# Fitting a helical minibinder to HPr

A patch of exposed isoleucine and methionine, bordered by polar and charged side chains, poses a double problem: a binder has to cover the greasy part while finding partners for any polar groups it takes out of water. Here that patch belongs to a bacterial HPr family phosphocarrier protein, and the binder is an 81-residue helical miniprotein.

Target sequence: MASANGKVTLVNRYGLHQRPAMKVIETSSRFKSDIFLFKGEQRCNAKSIIDVIMLAAEKGTELRVEASGDDAPQAVAALEELFANKFNLGDE

Starting binder: SMREKVRALFEKLEESVDDPEDFPDLAKRALKVLKANPELQKTWLQILYALVDMARKKYPSEELDELIDEVVEANYDAFYN

In silico complex, binder last:
């Protein structure tokens, strides 16, 4: 039973609005692991567009990433890369 | 409350996104509900846009092609209020 943890930061101008949120879903859904983002105590299923948008994470927000499953390390790494690359959306 | 009803509607919507028989009608209903409840629009129109766009990538639907234009317009108006 594998697990992995990481941290990501929103560095894009408008934070976690619908377009970055869709990229989170696309990335998270490639993995079989359960994946959660945390903004403080607020828990977010990274495979749910409702949860991700409701997180309302703004620029500068740090989120914890927790994944569990056989591909958990790869899932965390993929999300860390996605946030670091500003969701491949420029500075939206 | 209306917030709880909208959340429940959207949970059904998210569960049905892959179902071309159910999702388009639910999405139209969701837009109608949000137009009647302006205070809920900023967050929930973003969610509606994402779900409609996701469905359009999974199957062809003239209903969703027409709907996405309405959602984009409503989302723009809500964003700039």
């Amino acid at each position: 039973m594998a697990s992995a943890n990481g941290k990501v930061t929103l560095v894009n101008r408008y934070g976690l609005h619908q377009r970055p949120a869709m990229k989170v879903i696309e990335t998270s859904s490639r993995f079989k692991s359960d994946i959660f983002l945390f903004k403080g105590e607020q828990r977010c299923n990274a495979k749910s567009i409702i949860d991700v948008i409701m997180l309302a994470a703004e620029k500068g927000t740090e989120l914890r990433v927790e994944a569990s499953g056989d591909d958990a390390p790869q899932a965390v790494a993929a999300l860390e890369e996605l946030f670091a690359n500003k969701f491949n959306l420029g500075d939206e | 409350s209306m917030r709880e009803k909208v959340r429940a509607l959207f949970e059904k919507l998210e569960e049905s996104v892959d179902d071309p028989e159910d999702f388009p009608d639910l999405a139209k209903r969701a837009l109608k509900v949000l137009k009647a409840n302006p205070e809920l629009q900023k967050t929930w129109l973003q969610i509606l846009y994402a779900l409609v766009d996701m469905a359009r990538k999974k199957y062809p639907s003239e209903e969703l092609d027409e709907l996405i234009d309405e959602v984009v317009e409503a989302n723009y108006d809500a964003f700039y209020n």

Each step mutates the best design so far, called the parent, and is judged against it. Every structure and verdict reflects how a prediction model sees the interface, and none comes from an experiment. Target residues are introduced with "HPr"; all others belong to the binder.

## Step 1: E11Q + Q46F + A50I

This combination is computed to be strongly unfavorable. On helix 3, Q46 hydrogen-bonds to the backbone of HPr Q18 and rests against HPr I53, and phenylalanine does neither. I50 keeps alanine's partners and position 11 still grazes HPr I50, but R7 loses its salt bridge to HPr D51. The blame cannot be assigned to any one mutation.

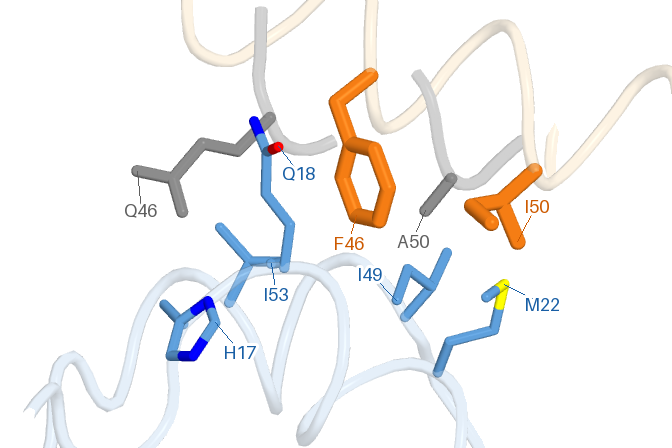
Q46F and A50I near HPr Q18, M22, I49 and I53, with old side chains in gray, new ones in orange and target residues in blue. Throughout, dashed lines are the polar contacts of just the one model drawn; the description keeps to bonds found in a majority of the models.

## Step 2: F10K + A50D + D53G

The computed effect is very unfavorable, and the binder can no longer be placed reliably. In the parent, A50 sits against HPr M22 and I49, where an aspartate would probably be costly to bury. The variant also puts a charge near HPr I50 and a helix-weakening glycine beside HPr M22.

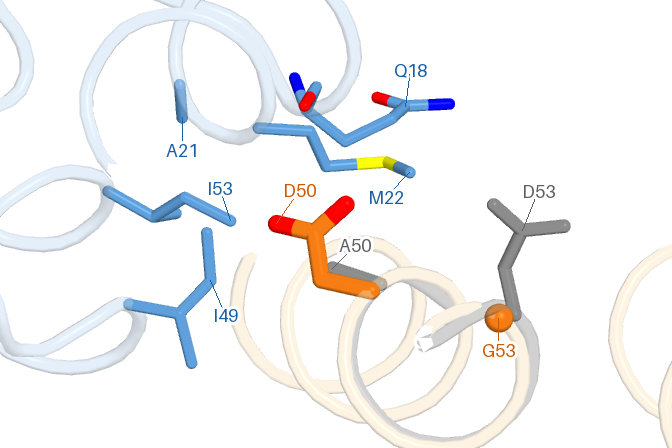
A50D and D53G, laid onto the parent's pose beside HPr M22 and I49.

## Step 3: E14Y + A50Y

The two tyrosines are computed to be highly unfavorable, leaving no trustworthy pose. E14, on helix 1, normally hydrogen-bonds to HPr S48 and the backbone of HPr I49. Tyrosine may fail to reproduce that geometry, or the ring at position 50 may be too large.

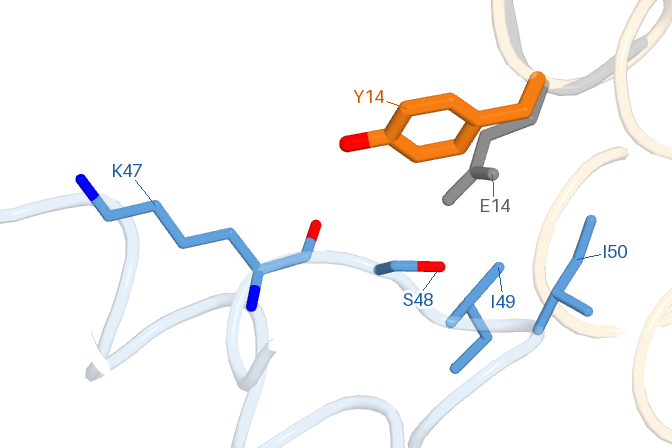
E14Y, overlaid on the parent's pose near HPr S48, I49 and I50.

## Step 4: E14H + Q46M + A50R

This set comes out as strongly unfavorable in the prediction. It replaces both side chains that hydrogen-bond to the target's backbone and brings a long, charged arginine to the hydrophobic patch. Any of these could hurt, but the pose is too uncertain to show new contacts.

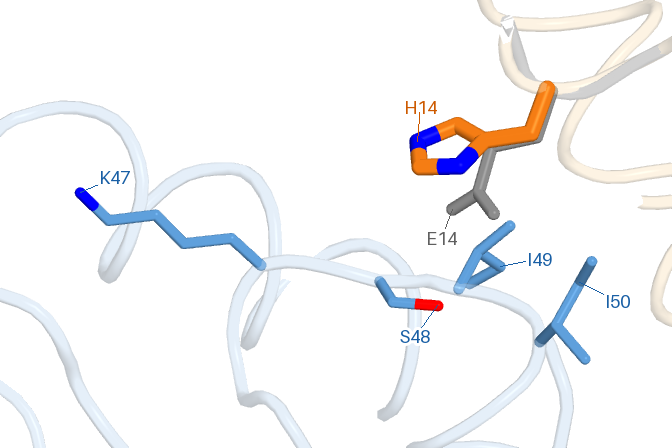
E14H beside HPr K47, S48, I49 and I50.

## Step 5: F10N + T43V + A50L

Together these are computed to be very unfavorable, with no dependable binding arrangement. In the parent, F10 only brushes HPr I50, and T43 only brushes HPr I53 and M54. Losing phenylalanine might disturb the binder's own packing, though this step cannot separate that from the other changes.

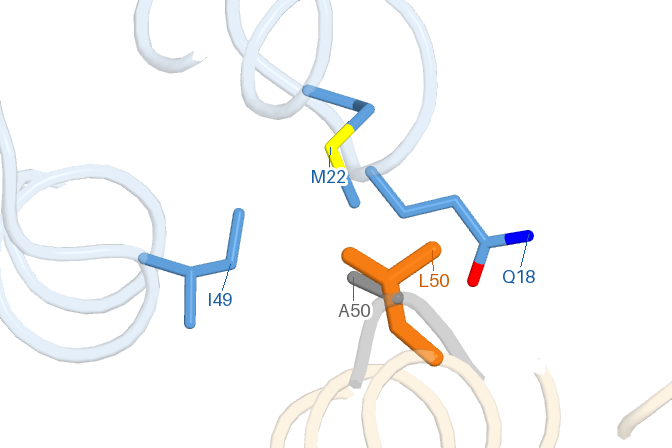
A50L facing HPr Q18, M22 and I49.

## Step 6: A50L

On its own, A50L is computed to be roughly neutral, and the parent stays. Leucine keeps HPr M22 and I49 and also reaches HPr Q18 and I53. However, Q46 loses its backbone hydrogen bond and Y49 loses its packing, so gains and losses seem to cancel. The collapse in step 5 therefore appears to require F10N, T43V or both.

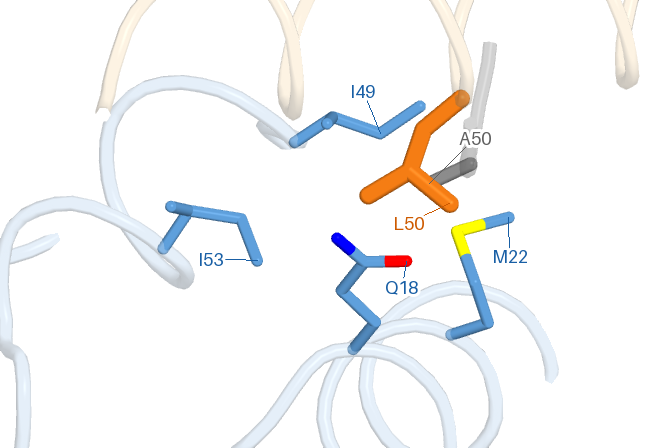
A50L among HPr Q18, M22, I49 and I53.

## Step 7: L51S

Serine here is computed to be unfavorable. L51, on helix 3, lies against HPr I49, which the small, polar replacement hardly reaches. The binder's M54 picks up contact with that isoleucine, while R7 slips off HPr I50. Poorer hydrophobic coverage is the likely cost.

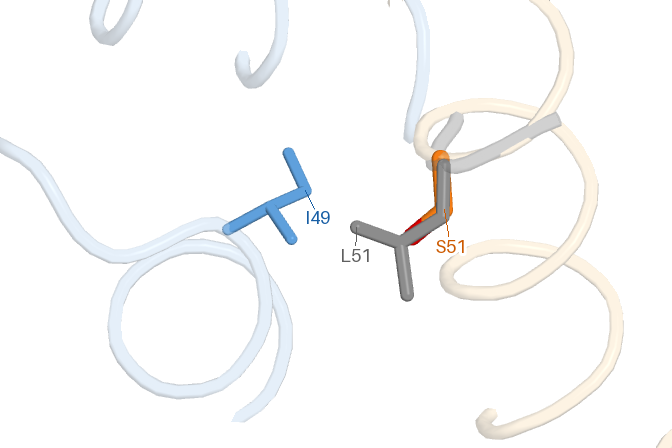
L51S opposite HPr I49.

## Step 8: L51Y

Tyrosine at the same position is strongly unfavorable by computation, and no reliable pose emerges. Read alongside serine, this suggests that the spot against HPr I49 suits a medium-sized aliphatic group better than a small polar one or a long, rigid ring.

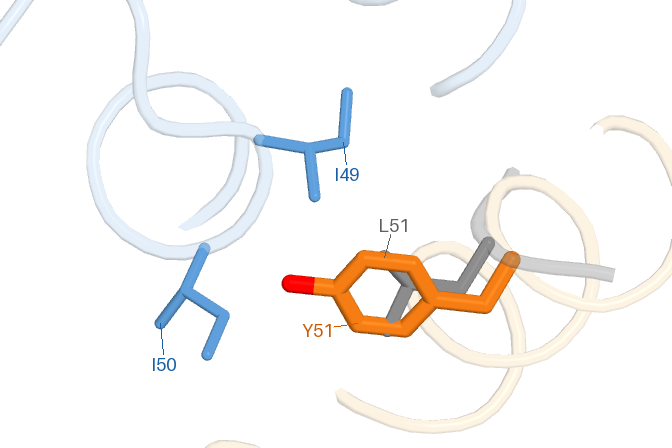
L51Y near HPr I49 and I50.

## Step 9: Q46I

The prediction for Q46I is highly unfavorable. Isoleucine still touches HPr Q18, but cannot hydrogen-bond to its backbone and no longer meets HPr I53. Along helix 3, I47, Y49 and D53 also lose contacts, which suggests that glutamine helps seat the whole helix.

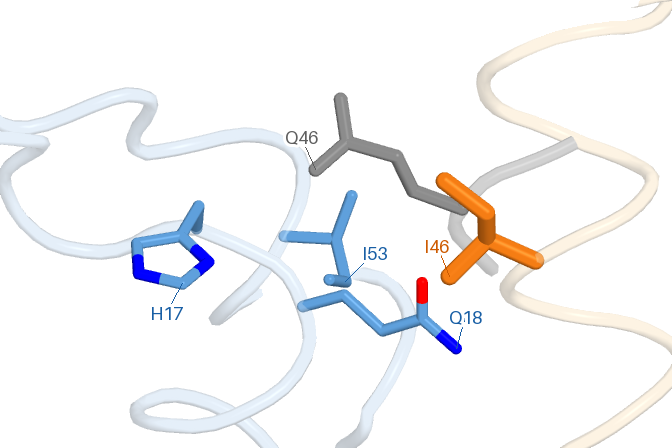
Q46I with HPr H17, Q18 and I53.

## Step 10: E11P

Proline is computed to be unfavorable. Position 11 grazes HPr I50 both before and after, so the visible losses lie elsewhere: R7 and W44 leave HPr I50, and the salt bridge to HPr D51 breaks. Proline lacks the backbone NH that a helix uses for hydrogen bonding, and it probably distorts helix 1.

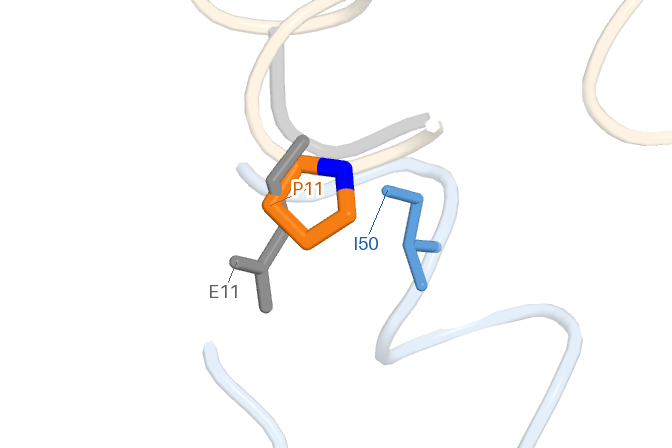
E11P next to HPr I50.

## Step 11: N75Q

This mutation is computed to be favorable, and it enters the parent. On helix 4, N75 scarcely reaches HPr Q18, whereas Q75 forms a hydrogen bond with it. Glutamine carries the same amide on a chain one methylene longer, apparently enough to close the gap.

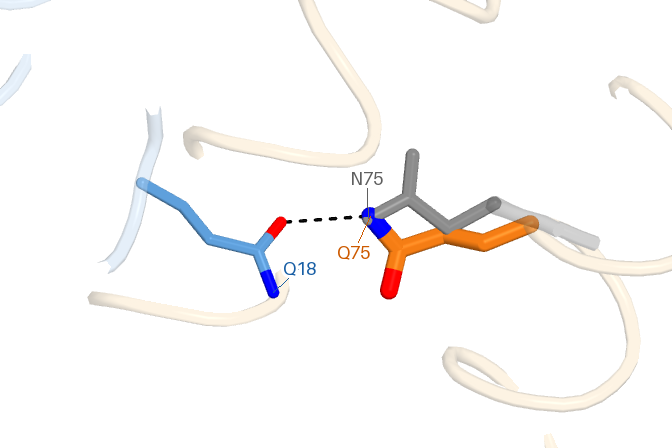
N75Q beside HPr Q18.

## Step 12: W44Y + Y49W

The pair is favorable in the computation, and both are carried forward. Y49 lay against HPr Q18 and M22; W49 lies against HPr Q18 and R19, whose long side chains suit a broad ring. Y44 gives up tryptophan's packing on HPr I50 and M54, only skimming the latter.

Meanwhile, the binder's M54 settles against HPr M22 and I49, and E14 lets go of HPr S48. W49 is a plausible source of the gain, but the mutations are not separated here.

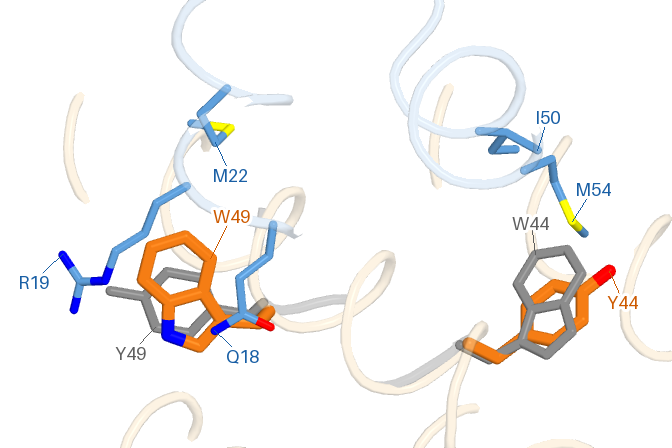
Y49W and W44Y with HPr Q18, R19, M22, I50 and M54.

## Step 13: R7N + Y44H + L51Y

These three are computed to be strongly unfavorable. The short, neutral N7 loses arginine's salt bridge to HPr D51 and its contact with HPr I50. H44 has no lasting target contact, and E14 also leaves HPr I50. Y51 still meets HPr I49, but its poor showing alone in step 8 makes it a suspect too.

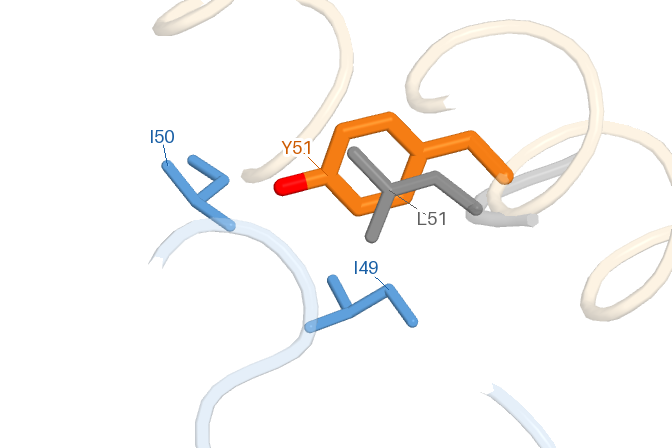
L51Y alongside HPr I49 and I50.

## Step 14: E21K + T43I + D53E

The computed result is favorable, so all three join the parent. Their own contacts explain little: K21 sits in a loop without steady target contact, I43 adds only a light touch on HPr A56, and E53 grazes HPr M22 as D53 did.

The clearest change is a new salt bridge between K57 and HPr E26. E53, one helical turn away, may help orient that lysine, although no variant isolates its role.

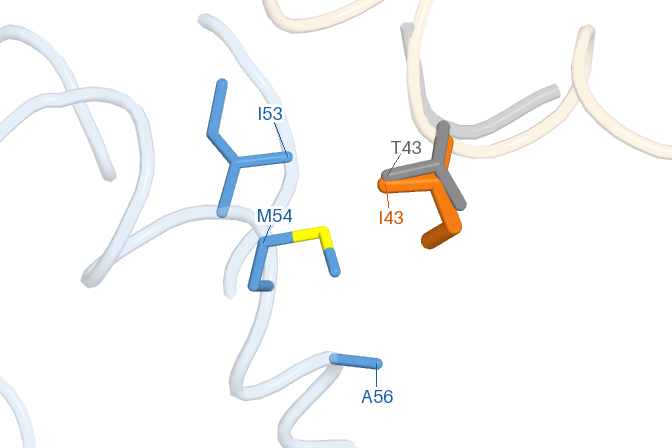
T43I near HPr I53, M54 and A56.

## Step 15: P38K + W49Y

This pair is computed to make little difference and is not kept. Position 38 makes no steady target contact in either form. Y49 holds on to HPr Q18 but loses HPr R19. Unless K38 is compensating, either aromatic serves, which cautions against crediting tryptophan alone for step 12.

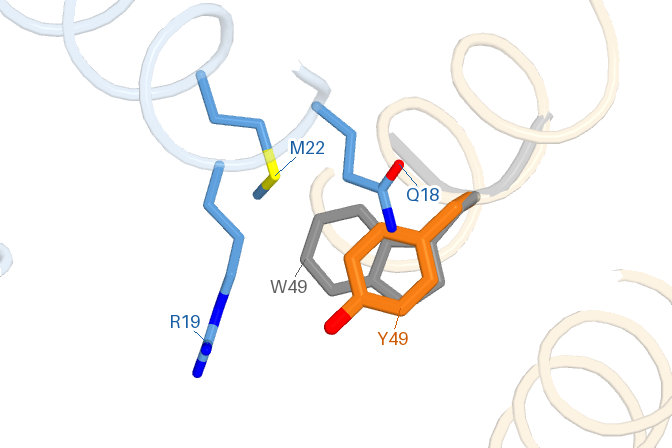
W49Y beside HPr Q18, R19 and M22.

## Step 16: L51Y

Retried in the current parent, L51Y is again computed to be very unfavorable. Tyrosine touches HPr I50 as well as I49, yet R7 loses its packing and salt bridge, and E14 loses its backbone hydrogen bond. The ring seems to gain contact by displacing helix 1 from its partners.

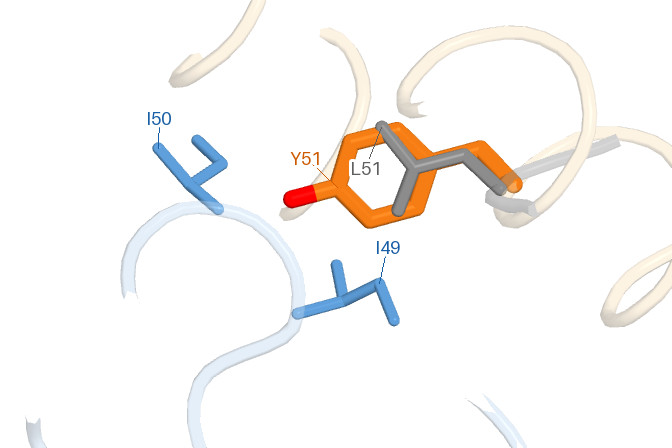
L51Y facing HPr I49 and I50.

## Step 17: L51E + E53K

The prediction rates this pair as highly unfavorable. E51 still lies against HPr I49 and K53 leans on HPr M22, but E14's backbone hydrogen bond disappears. A carboxylate on a hydrophobic surface is a likely liability and might also repel E14, though the charge reversal at position 53 could contribute.

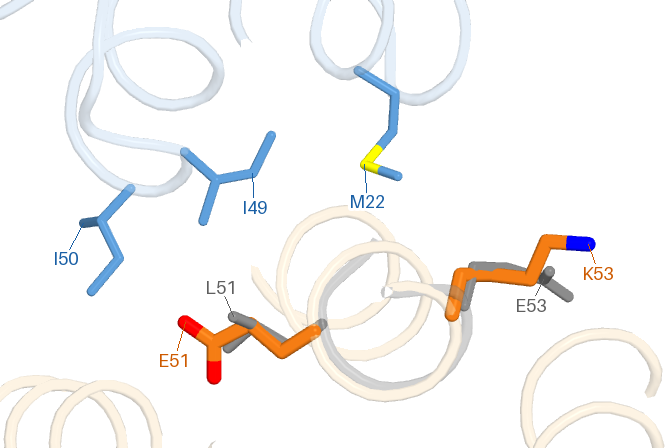
L51E and E53K with HPr M22, I49 and I50.

## Step 18: W49Q

Glutamine at position 49 is computed to be unfavorable. It keeps contact with HPr Q18 and loses HPr R19. Tyrosine showed the same pattern in step 15 without an evident penalty, so the broad aromatic surface may matter more than reaching the arginine.

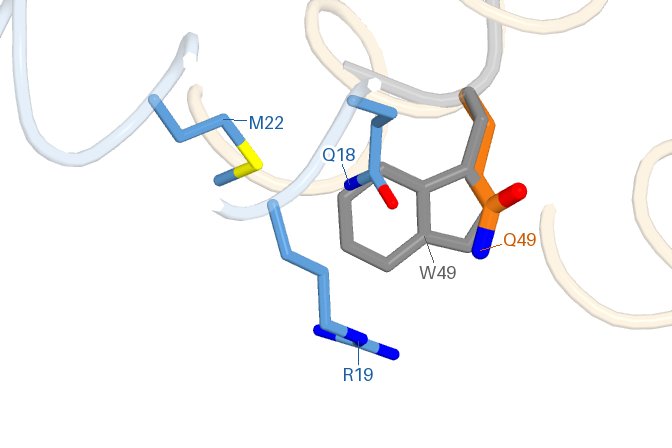
W49Q near HPr Q18, R19 and M22.

## Step 19: F10Y + K57R

The computed effect is about neutral, leaving the parent unchanged. Y10 brushes HPr I50 just as phenylalanine does, and R57 preserves the salt bridge to HPr E26. Both swaps conserve the side chain's basic character, aromatic in one case and positive in the other.

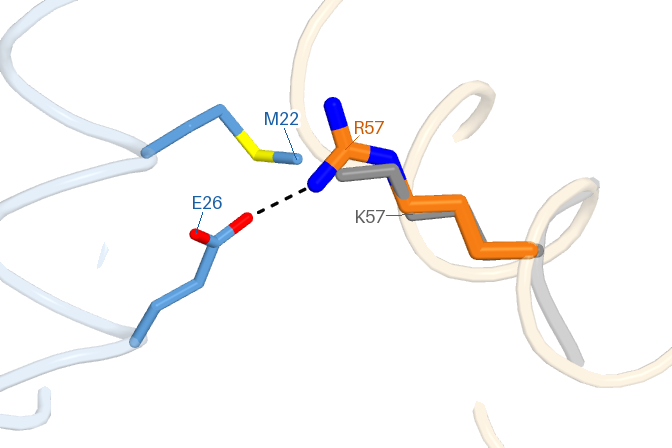
K57R with HPr M22 and E26.

## What this HPr surface asks of a binder

The best design comes from step 14 and carries E21K + T43I + W44Y + Y49W + D53E + N75Q. It is computed to be far more favorable than the start, and its interface is predicted with confidence.

Final binder: SMREKVRALFEKLEESVDDPKDFPDLAKRALKVLKANPELQKIYLQILWALVEMARKKYPSEELDELIDEVVEAQYDAFYN

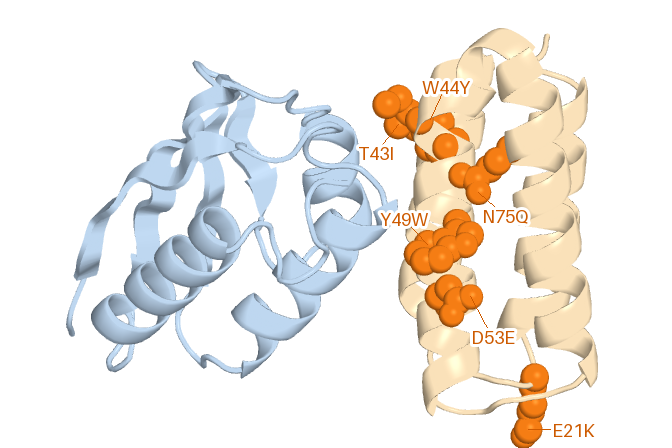
The final complex, with HPr in pale blue, the binder in pale orange and side chains that differ from the start as orange spheres.

The predictions favor a closely fitted hydrophobic face on helix 3, where the binder's I47, A50, L51 and M54 cover HPr M22, I49, I50, I53 and M54. Leucine is preferred at position 51 over both serine and tyrosine. Alanine is enough at position 50, with leucine tolerated but no better. Position 49 favors an aromatic ring against HPr Q18.

Around that face, they favor polar side chains with suitable reach. Q46 and E14 hydrogen-bond to the target's backbone, and Q75 reaches HPr Q18. Positive charges flank the patch, with R7 pairing with HPr D51 and lysine or arginine at position 57 pairing with HPr E26.

The predictions argue against proline in helix 1 and against trading Q46's amide for a hydrophobic group. Charges at positions 50 or 51, a ring at 50, and replacements of R7 or E14 also look risky, though these appear only in combinations. Overall, they favor covering the hydrophobic patch in a way that keeps the surrounding backbone hydrogen bonds and salt bridges intact.